# Reading an antibody interface on a DUF465 protein, design by design

The target is a DUF465 domain-containing protein from Acidobacteriota, possibly just one domain of it. The site is a helical surface rich in charged and polar side chains, and the binder is an antibody Fv.

Target sequence: MTSMQQLRDQMADQDPEYRRLLEEHHKRAQRLEEIARKGWLTTEEEQEEKRLKKEKLQLKDQMEARARSHGA

Starting design: VH: EVQLVESGGGLVKPGGSLKLSCAASGFDLSNFSMSWVRQSPEKRLEWVAEVSFNGGDGYYPDTLTGRFTISRDNAKNTLYLEMTSLRSEDTAMYYCASGNISFKYWGQGTLVTVSA VL: DIVMTQSPSSLAVSVGEKVTMSCRSSQSLDGDDFFRMFLAWFQQKPGQSPKMLIYWGSKRASGVPDRFTGSGSGTDFTLTISSVQAEDLAVYYCKQAASEITFGGGTKLEIK

Structure prediction before any mutation:
């Protein structure tokens, strides 16, 4: 827990590519939170939600892979 | 003790070029992302460039295009900023700083004056 | 770009007084599980380079006295000095790193 967060904090400050992935992940998380606050979704918003969840997961996987190779 | 020492500033005419250096001591530059930050005569701070701990391409604000190049020489423990096509609005104190978010360590700055 | 606006531009107080200064961002700086609130405060004393005081919105950097407090969320942030000391004469800057790094215009603190 604590050591993984420390690694993420280090990567964000020391690796601009990791920081860019983190920013892209955050953008998707923010948009998903906006969607979740609605009581109902349009068809376009349902499609956007599915796409954002997939992209967010892909970005998380890239972040973890990059952190593992740097920390290794 | 960590120290960052900038050099290479001076007076230059518009359209000219300068290459700034930042020599690090007390820490290994190869472990840190490094940035350049400038401070105008009006005391406004502006991020100018950053480069990853392992080198590679530099990163620059969208408003600064094509004129500045950041580089590092880890064997010499030194960071560089090459500036071309200088304009009067580039007049500032130029600092190097550690990290691409934190800016934990700063140098003392080197003054660049662009004037006819 | 995220625009950072600081107020007041300057103020003067006596030693021992409480000081509050403001920083506003044009977009929310709130974080999430992975993303920190990348809002920091820097102190620049006369003739010196900037020094980090506060990061992640409210965490004090090492060696910073506890009279310095960072607070706020969303787009509104505050630096408070609970009892100003003579050595606190400086310009104070906020900075965001949630996107391309930008600084506020600064608040100059003078001691009467």
């Amino acid at each position: 827990m604590t050591s993984m967060q420390q690694l993420r904090d280090q990567m964000a400050d020391q690796d601009p590519e990791y920081r860019r992935l983190l920013e892209e992940h955050h953008k998707r998380a923010q948009r998903l939170e906006e969607i979740a606050r609605k009581g109902w979704l349009t068809t376009e918003e349902e499609q956007e939600e599915k796409r954002l969840k997939k992209e967010k997961l892909q970005l998380k996987d890239q972040m973890e892979a990059r952190a593992r190779s740097h920390g290794a | 003790e960590v120290q960052l020492v900038e050099s290479g500033g001076g007076l230059v005419k518009p359209g000219g070029s300068l290459k700034l250096s930042c020599a690090a001591s007390g820490f290994d530059l190869s472990n840190f992302s490094m940035s350049w930050v400038r401070q105008s005569p009006e005391k406004r701070l502006e991020w100018v460039a950053e480069v990853s701990f392992n080198g590679g391409d530099g990163y620059y604000p969208d408003t600064l295009t094509g004129r500045f190049t950041i580089s590092r020489d880890n064997a010499k423990n030194t960071l560089y900023l090459e500036m071309t096509s200088l304009r009067s609005e580039d007049t500032a104190m130029y600092y190097c700083a550690s990290g691409n978010i934190s800016f934990k360590y700063w140098g003392q700055g080197t003054l660049v004056t662009v004037s006819a | 770009d995220i625009v950072m606006t600081q107020s007041p531009s300057s103020l003067a107080v006596s030693v021992g007084e409480k000081v509050t200064m403001s920083c506003r961002s044009s977009q929310s700086l709130d974080g999430d599980d992975f993303f920190r609130m990348f809002l920091a405060w820097f102190q620049q004393k006369p003739g010196q380079s900037p020094k980090m005081l506060i990061y992640w919105g409210s965490k004090r950097a090492s060696g910073v006295p506890d009279r310095f407090t960072g607070s706020g969320s969303g787009t509104d942030f505050t630096l408070t000095i609970s009892s100003v000391q003579a050595e606190d004469l400086a310009v104070y800057y906020c900075k965001q790193a949630a996107s391309e790094i930008t600084f506020g215009g600064g608040t100059k603190l003078e001691i009467k």

All structures and outcomes here come from computational prediction, not from an assay. Numbering runs sequentially along each chain rather than following an antibody scheme. Binder residues are always labelled heavy or light; all others belong to the target.

At the start, CDR-H3 hydrogen-bonds around target Asp13, CDR-H2 covers Pro16 and its neighbours, and CDR-L1 lies across Leu22, His25 and His26. Each design is built on the best design so far and compared with it.

## Design 1: heavy 101 and light 35

Asparagine in place of heavy Ile101, with valine in place of light Phe35, is predicted to strongly disfavor binding. Heavy Ile101, in CDR-H3, rests against target Ala12, Asp13 and Arg19, while light Phe35, in CDR-L1, covers Leu22, Glu23 and His26. Both substitutions remove hydrophobic surface, a plausible cost, but the variant cannot be placed reliably on the target. The starting design stays.

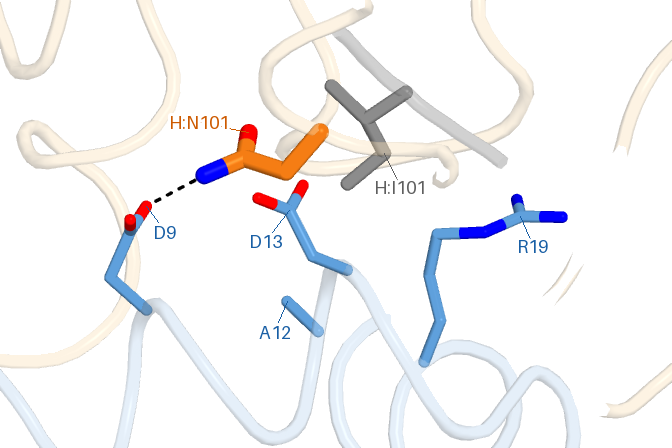
Asparagine in place of heavy Ile101 near target Ala12, Asp13 and Arg19, with the old side chain gray, the new one orange and target residues blue. Here and below, any dashes link polar atoms that lie close in one sampled model; some don't hold up in repeat predictions, and the text doesn't count them.

## Design 2: heavy 100 and light 97

Introduced together, threonine in place of heavy Asn100 and isoleucine in place of light Ala97 give a severely compromised predicted affinity. Heavy Asn100 hydrogen-bonds to target Ala12, Asp13 and Arg19, whereas light Ala97, in CDR-L3, only grazes Arg19 and Glu23. The beta-branched replacements might crowd these loops, though there is no dependable structure to check. Neither is kept.

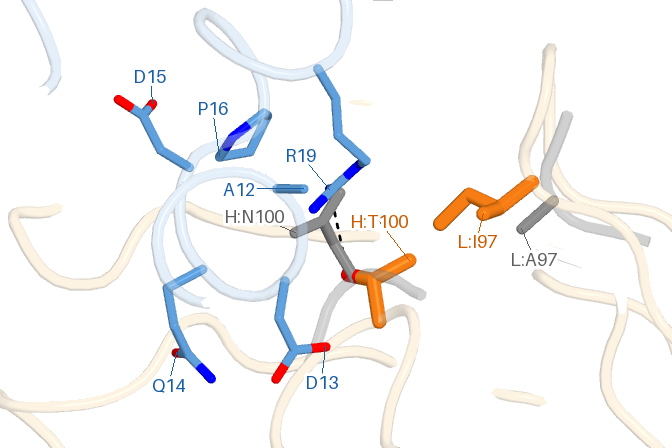
Threonine in place of heavy Asn100 and isoleucine in place of light Ala97, with target Asp13, Pro16 and Arg19.

## Design 3: light 30 and 34

With glutamate in place of light Asp30 and glycine in place of light Phe34, the modelled binder appears to bind far less tightly. The backbone of light Asp30 hydrogen-bonds to target His26, and the light Phe34 ring sits among Arg8, His25 and Lys60. Glycine removes that ring and may loosen CDR-L1. The new binding geometry is uncertain, and the pair is dropped.

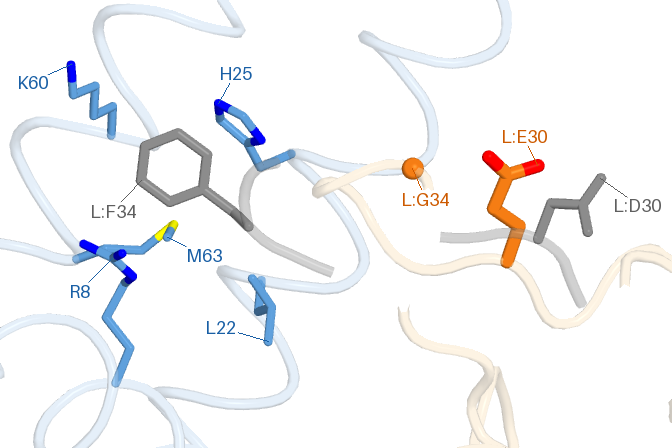
Glycine in place of light Phe34 and glutamate in place of light Asp30, overlaid on the earlier pose near target Arg8, His25 and Lys60.

## Design 4: heavy 32 and 53

The variant with serine in place of heavy Phe32 and lysine in place of heavy Phe53 outperforms the starting design in predicted binding. In CDR-H1, a ring that hardly reaches target Gln14 becomes a small hydroxyl side chain that hydrogen-bonds to it. In CDR-H2, the lysine gives up the old packing against His70 and finds no lasting partner. Heavy Asn100 also loses its backbone bond to Arg19.

The Gln14 bond may outweigh these losses, but neither substitution is tested alone. Both carry forward.

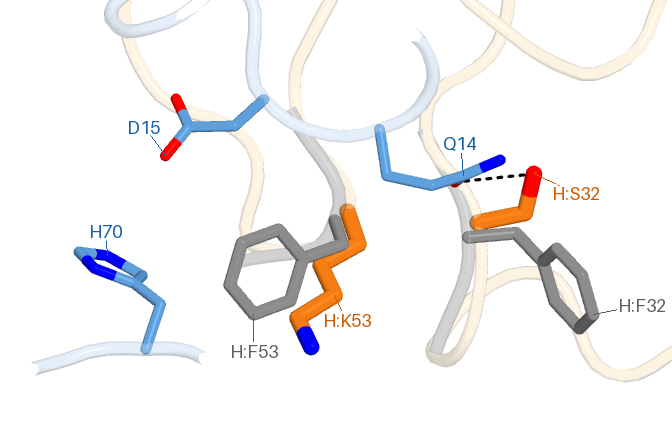
Lysine in place of heavy Phe53 and serine in place of heavy Phe32, with target Gln14, Asp15 and His70.

## Design 5: heavy 59 and light 56

Bottom line on proline in place of heavy Tyr59 and tyrosine in place of light Trp56: much poorer predicted binding. Heavy Tyr59 lies against target Pro16 and Arg20 and hydrogen-bonds to Glu17; proline does none of this. In CDR-L2, the new tyrosine keeps the packing against Asp9 and adds a hydrogen bond, so the heavy-chain loss looks the likelier cause. Design 4 stays.

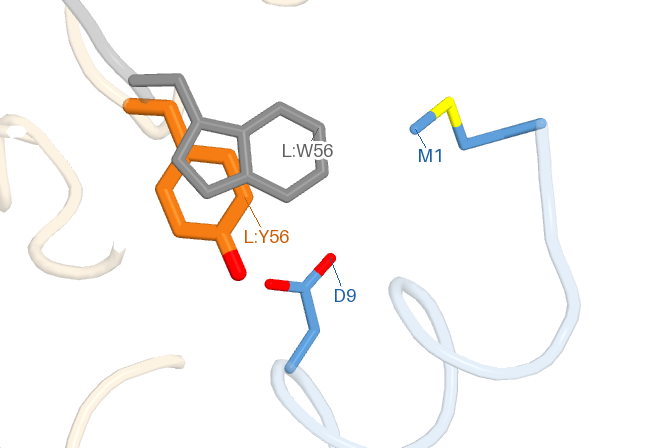
Tyrosine in place of light Trp56, with target Met1 and Asp9.

## Design 6: light 34 and 97

After serine goes in place of light Phe34 and leucine in place of light Ala97, the binder is expected to show a large loss in affinity. Light Phe34 contacts target Arg8, His25, Lys60 and Met63, a spread that serine is probably too small to cover. Leucine might disturb the backbone hydrogen bond from light Ala97 to Arg19. No trustworthy complex emerges to confirm either idea, and both substitutions are discarded.

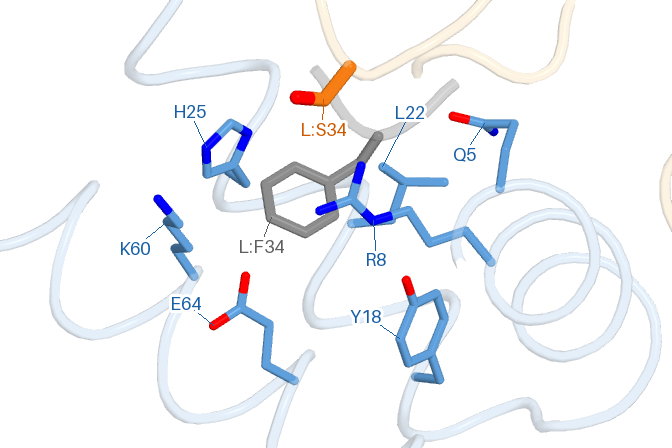
Serine in place of light Phe34, overlaid on the earlier pose near target Arg8, His25 and Lys60.

## Design 7: light 35 and 98

Tyrosine in place of light Phe35, with aspartate in place of light Ala98, is computed to disfavor binding heavily. The ring keeps target Leu22 but trades Ala12 for His26, and light position 98 skims Glu23 and His26 before and after. These modest changes do not explain the drop, although an aspartate near Glu23 could be repelled. Design 4 remains the base.

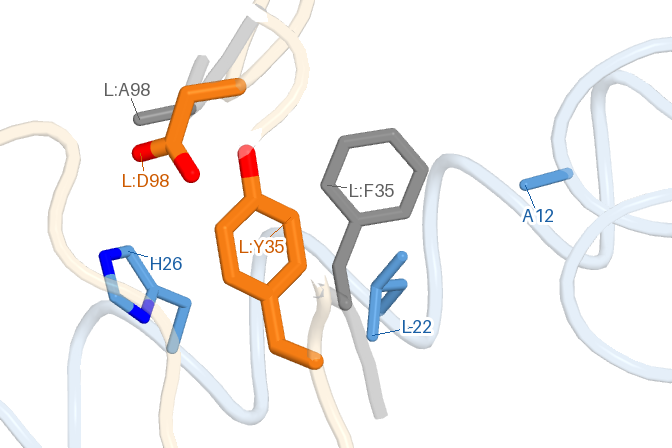
Tyrosine in place of light Phe35 and aspartate in place of light Ala98, with target Ala12, Leu22 and His26.

## Design 8: heavy 100 and light 100

Introduced into the binder, phenylalanine in place of heavy Asn100 and aspartate in place of light Glu100 give an improved predicted affinity. Phenylalanine gives up the side-chain hydrogen bonds to the target backbone, keeps the main-chain bonds to Asp13, and lies against Arg19, which heavy Ile101 now releases. Aromatic rings generally pair well with arginine.

In CDR-L3, the shorter acid loses a marginal contact with Glu23, perhaps easing repulsion. Either could contribute, and both join the Design 4 substitutions in the best design so far.

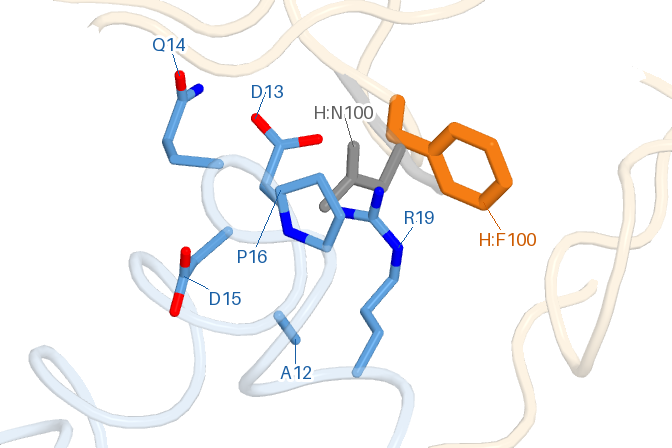
Phenylalanine in place of heavy Asn100, with target Asp13, Pro16 and Arg19.

## Design 9: light 33 and 98

With tyrosine in place of light Asp33 and leucine in place of light Ala98, the binder is predicted to bind much less tightly. Light Asp33 has no stable partner, whereas tyrosine reaches target His25, Lys60 and Met63 and hydrogen-bonds to Arg8 and Glu64. The leucine meets His26.

However, the binder shifts: light Phe34 loses His25 and Lys60, and light Asp32 loses its His26 hydrogen bond. The tyrosine seems to compete with the neighbouring ring for one patch. Design 8 stays.

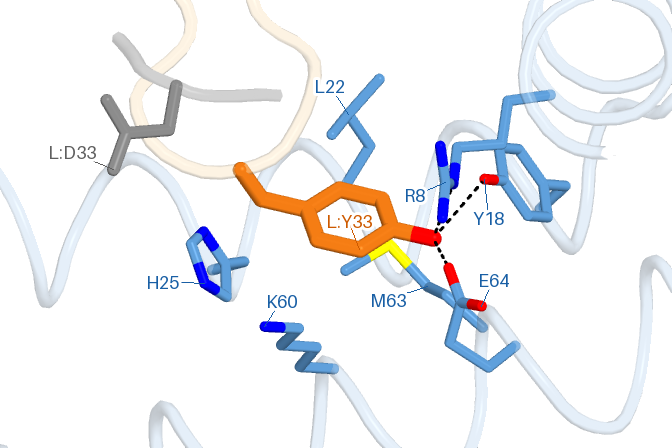
Tyrosine in place of light Asp33, with target Arg8, His25, Lys60 and Glu64.

## Design 10: heavy 101 and light 33

The variant with threonine in place of heavy Ile101 and tyrosine in place of light Asp33 greatly underperforms Design 8 in computed binding. Threonine adds a hydrogen bond to target Asp13 but loses Ala12, which light Phe38 picks up. This time the tyrosine reaches only Lys60. Lost hydrophobic packing may matter, as may removing an acid near basic target residues. Neither substitution is retained.

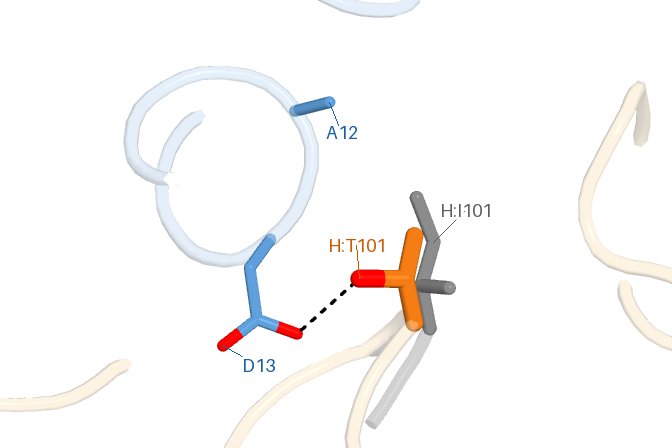
Threonine in place of heavy Ile101, with target Ala12 and Asp13.

## Design 11: heavy 52 and light 100

Bottom line on threonine in place of heavy Ser52 and glycine in place of light Asp100: predicted binding is essentially unaffected. Threonine rests on target Pro16 as serine does, and glycine merely brushes Glu23, replacing a side chain with no firm contact. A hydrogen bond to Gln14 passes from heavy Ser32 to heavy Ser33. Design 8 remains the best design so far.

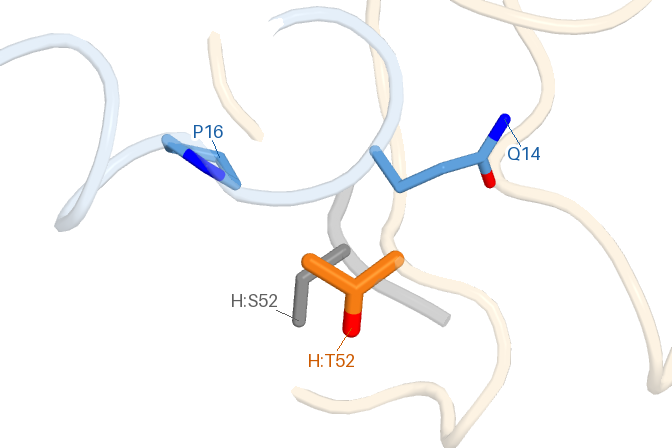
Threonine in place of heavy Ser52, with target Gln14 and Pro16.

## Design 12: light 31 and 33

After valine goes in place of light Gly31 and tyrosine in place of light Asp33, the binder shows a steep loss in predicted affinity. Valine adds packing against target Leu22 and His26, and tyrosine occupies the patch around His25 and Lys60. Meanwhile, light Asp30 and light Asp32 lose their His26 hydrogen bonds, and light Phe34 loses His25. The new contacts apparently displace more useful ones, and the pair is dropped.

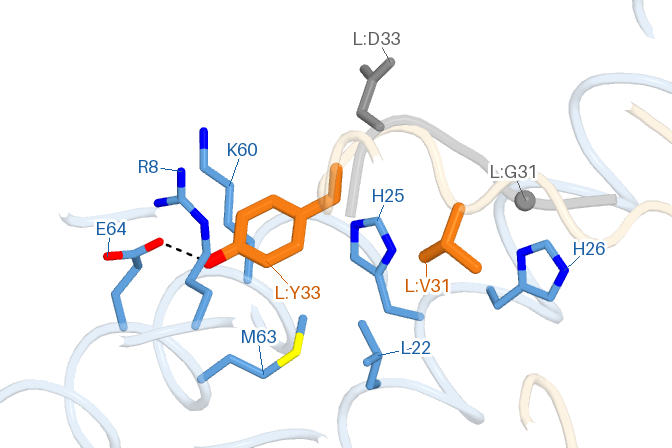
Tyrosine in place of light Asp33 and valine in place of light Gly31, with target Leu22, His25, His26 and Lys60.

## Design 13: light 34 and 98

Leucine in place of both light Phe34 and light Ala98 is predicted to disfavor binding. Light Leu34 holds target His25, Lys60 and Met63 but not Arg8. Light Leu98 gains His26, while light Asp30 loses its backbone bond to that residue. The drop is milder than in Designs 3 and 6, suggesting that leucine partly stands in for the ring, though the accompanying substitutions differ. Neither is kept.

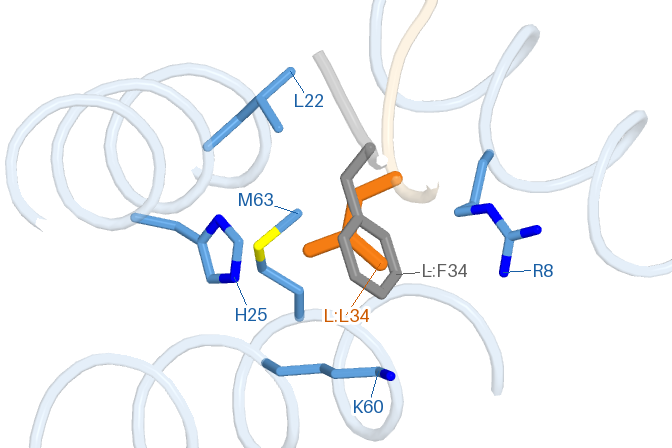
Leucine in place of light Phe34, with target Arg8, His25, Lys60 and Met63.

## Design 14: light 30 and 31

With tyrosine in place of light Asp30 and threonine in place of light Gly31, the modelled binder appears to bind far less tightly. Neither new residue engages the target firmly. The hydrogen bonds to His26 from light positions 30 and 32 disappear, light Phe34 loses His25, and light Phe35 loses His26. Such widespread losses suggest a change in loop shape. Design 8 stays.

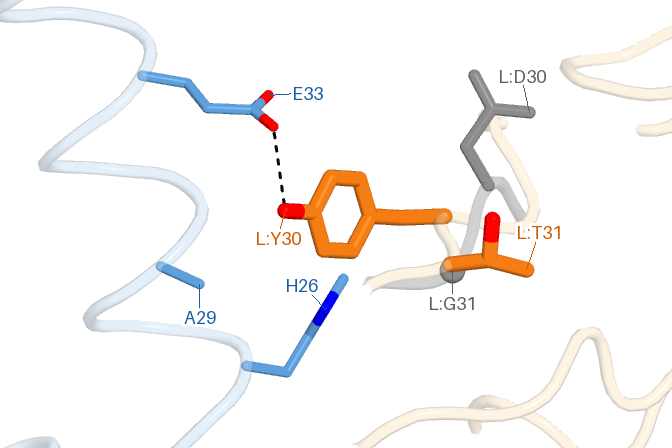
Tyrosine in place of light Asp30 and threonine in place of light Gly31, with target His26, Ala29 and Glu33.

## Design 15: light 34 and 99

The variant with serine in place of light Phe34 and isoleucine in place of light Ser99 falls far short of Design 8 in predicted binding. The ring's broad packing shrinks to a hydrogen bond with target Lys60. Isoleucine reaches His26 and Lys27 from a formerly peripheral position, but the binder moves, and light Asp30 and light Asp32 lose their His26 bonds. The missing ring is a likely contributor. Both substitutions are discarded.

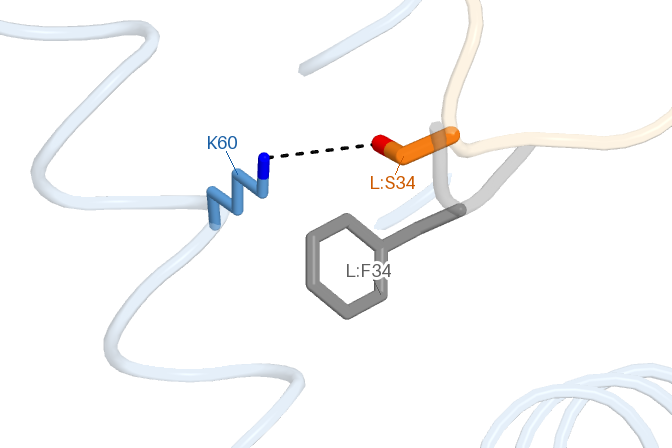
Serine in place of light Phe34 beside target Lys60, with the old binder overlaid on the new pose.

## Design 16: heavy 52 and light 32

Introduced together, isoleucine in place of heavy Ser52 and arginine in place of light Asp32 give a badly compromised computed affinity. Heavy Ser52 touches target Pro16, and light Asp32 both contacts and hydrogen-bonds to His26. Extra bulk could crowd the first site, and a charge reversal could upset the second, but the complex is too uncertain to tell. Neither is kept.

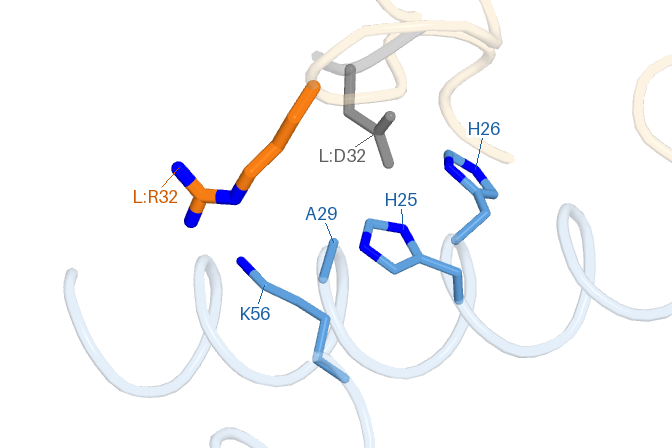
Arginine in place of light Asp32, with target His25, His26, Ala29 and Lys56.

## What this target wants from a binder

The best design overall is Design 8, carrying heavy Ser32, heavy Lys53, heavy Phe100 and light Asp100. It is predicted to bind better than the start, with moderate confidence in the modelled interface.

Final design: VH: EVQLVESGGGLVKPGGSLKLSCAASGFDLSNSSMSWVRQSPEKRLEWVAEVSKNGGDGYYPDTLTGRFTISRDNAKNTLYLEMTSLRSEDTAMYYCASGFISFKYWGQGTLVTVSA VL: DIVMTQSPSSLAVSVGEKVTMSCRSSQSLDGDDFFRMFLAWFQQKPGQSPKMLIYWGSKRASGVPDRFTGSGSGTDFTLTISSVQAEDLAVYYCKQAASDITFGGGTKLEIK

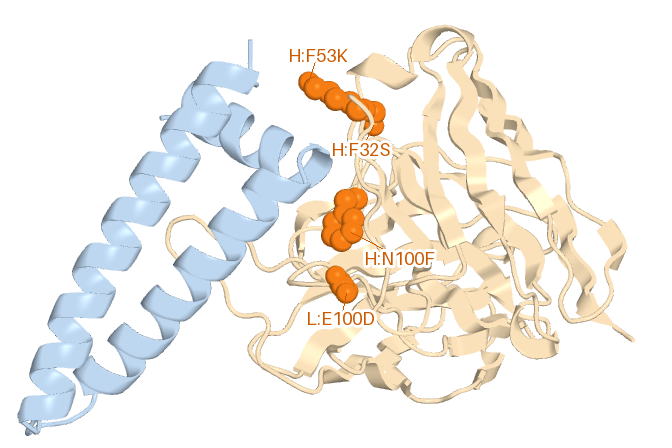
The whole final complex, with the target pale blue, the binder pale orange and side chains that differ from the start as orange spheres.

Because substitutions always come in pairs here, preferences at single positions are inferences. On the heavy chain, the predictions favor backbone hydrogen bonds from positions 100 to 102 to target Asp13, with an aromatic at heavy 100 against Arg19 and a hydrophobic isoleucine at heavy 101 against Ala12. They also favor small hydroxyl side chains at heavy 32, 33 and 52, beside Gln14 and Pro16, and tyrosine at heavy 59 for Pro16 and Glu17. Salt bridges from heavy Glu50 to Arg19 and light Arg36 to Asp9 persist, though neither is probed.

On the light chain, the predictions favor phenylalanine at 34, among target Arg8, His25, Lys60 and Met63, and at 35, over Leu22. They also favor leaving the aspartates and glycine at light 30 to 33 intact, preserving the hydrogen bonds to His26. They argue against shrinking those rings, making heavy 101 polar, putting tyrosine at light 33, or enlarging light 97 to 99. Around CDR-L1, extra contacts repeatedly accompany poorer predicted binding, so check what a new side chain displaces as well as what it adds.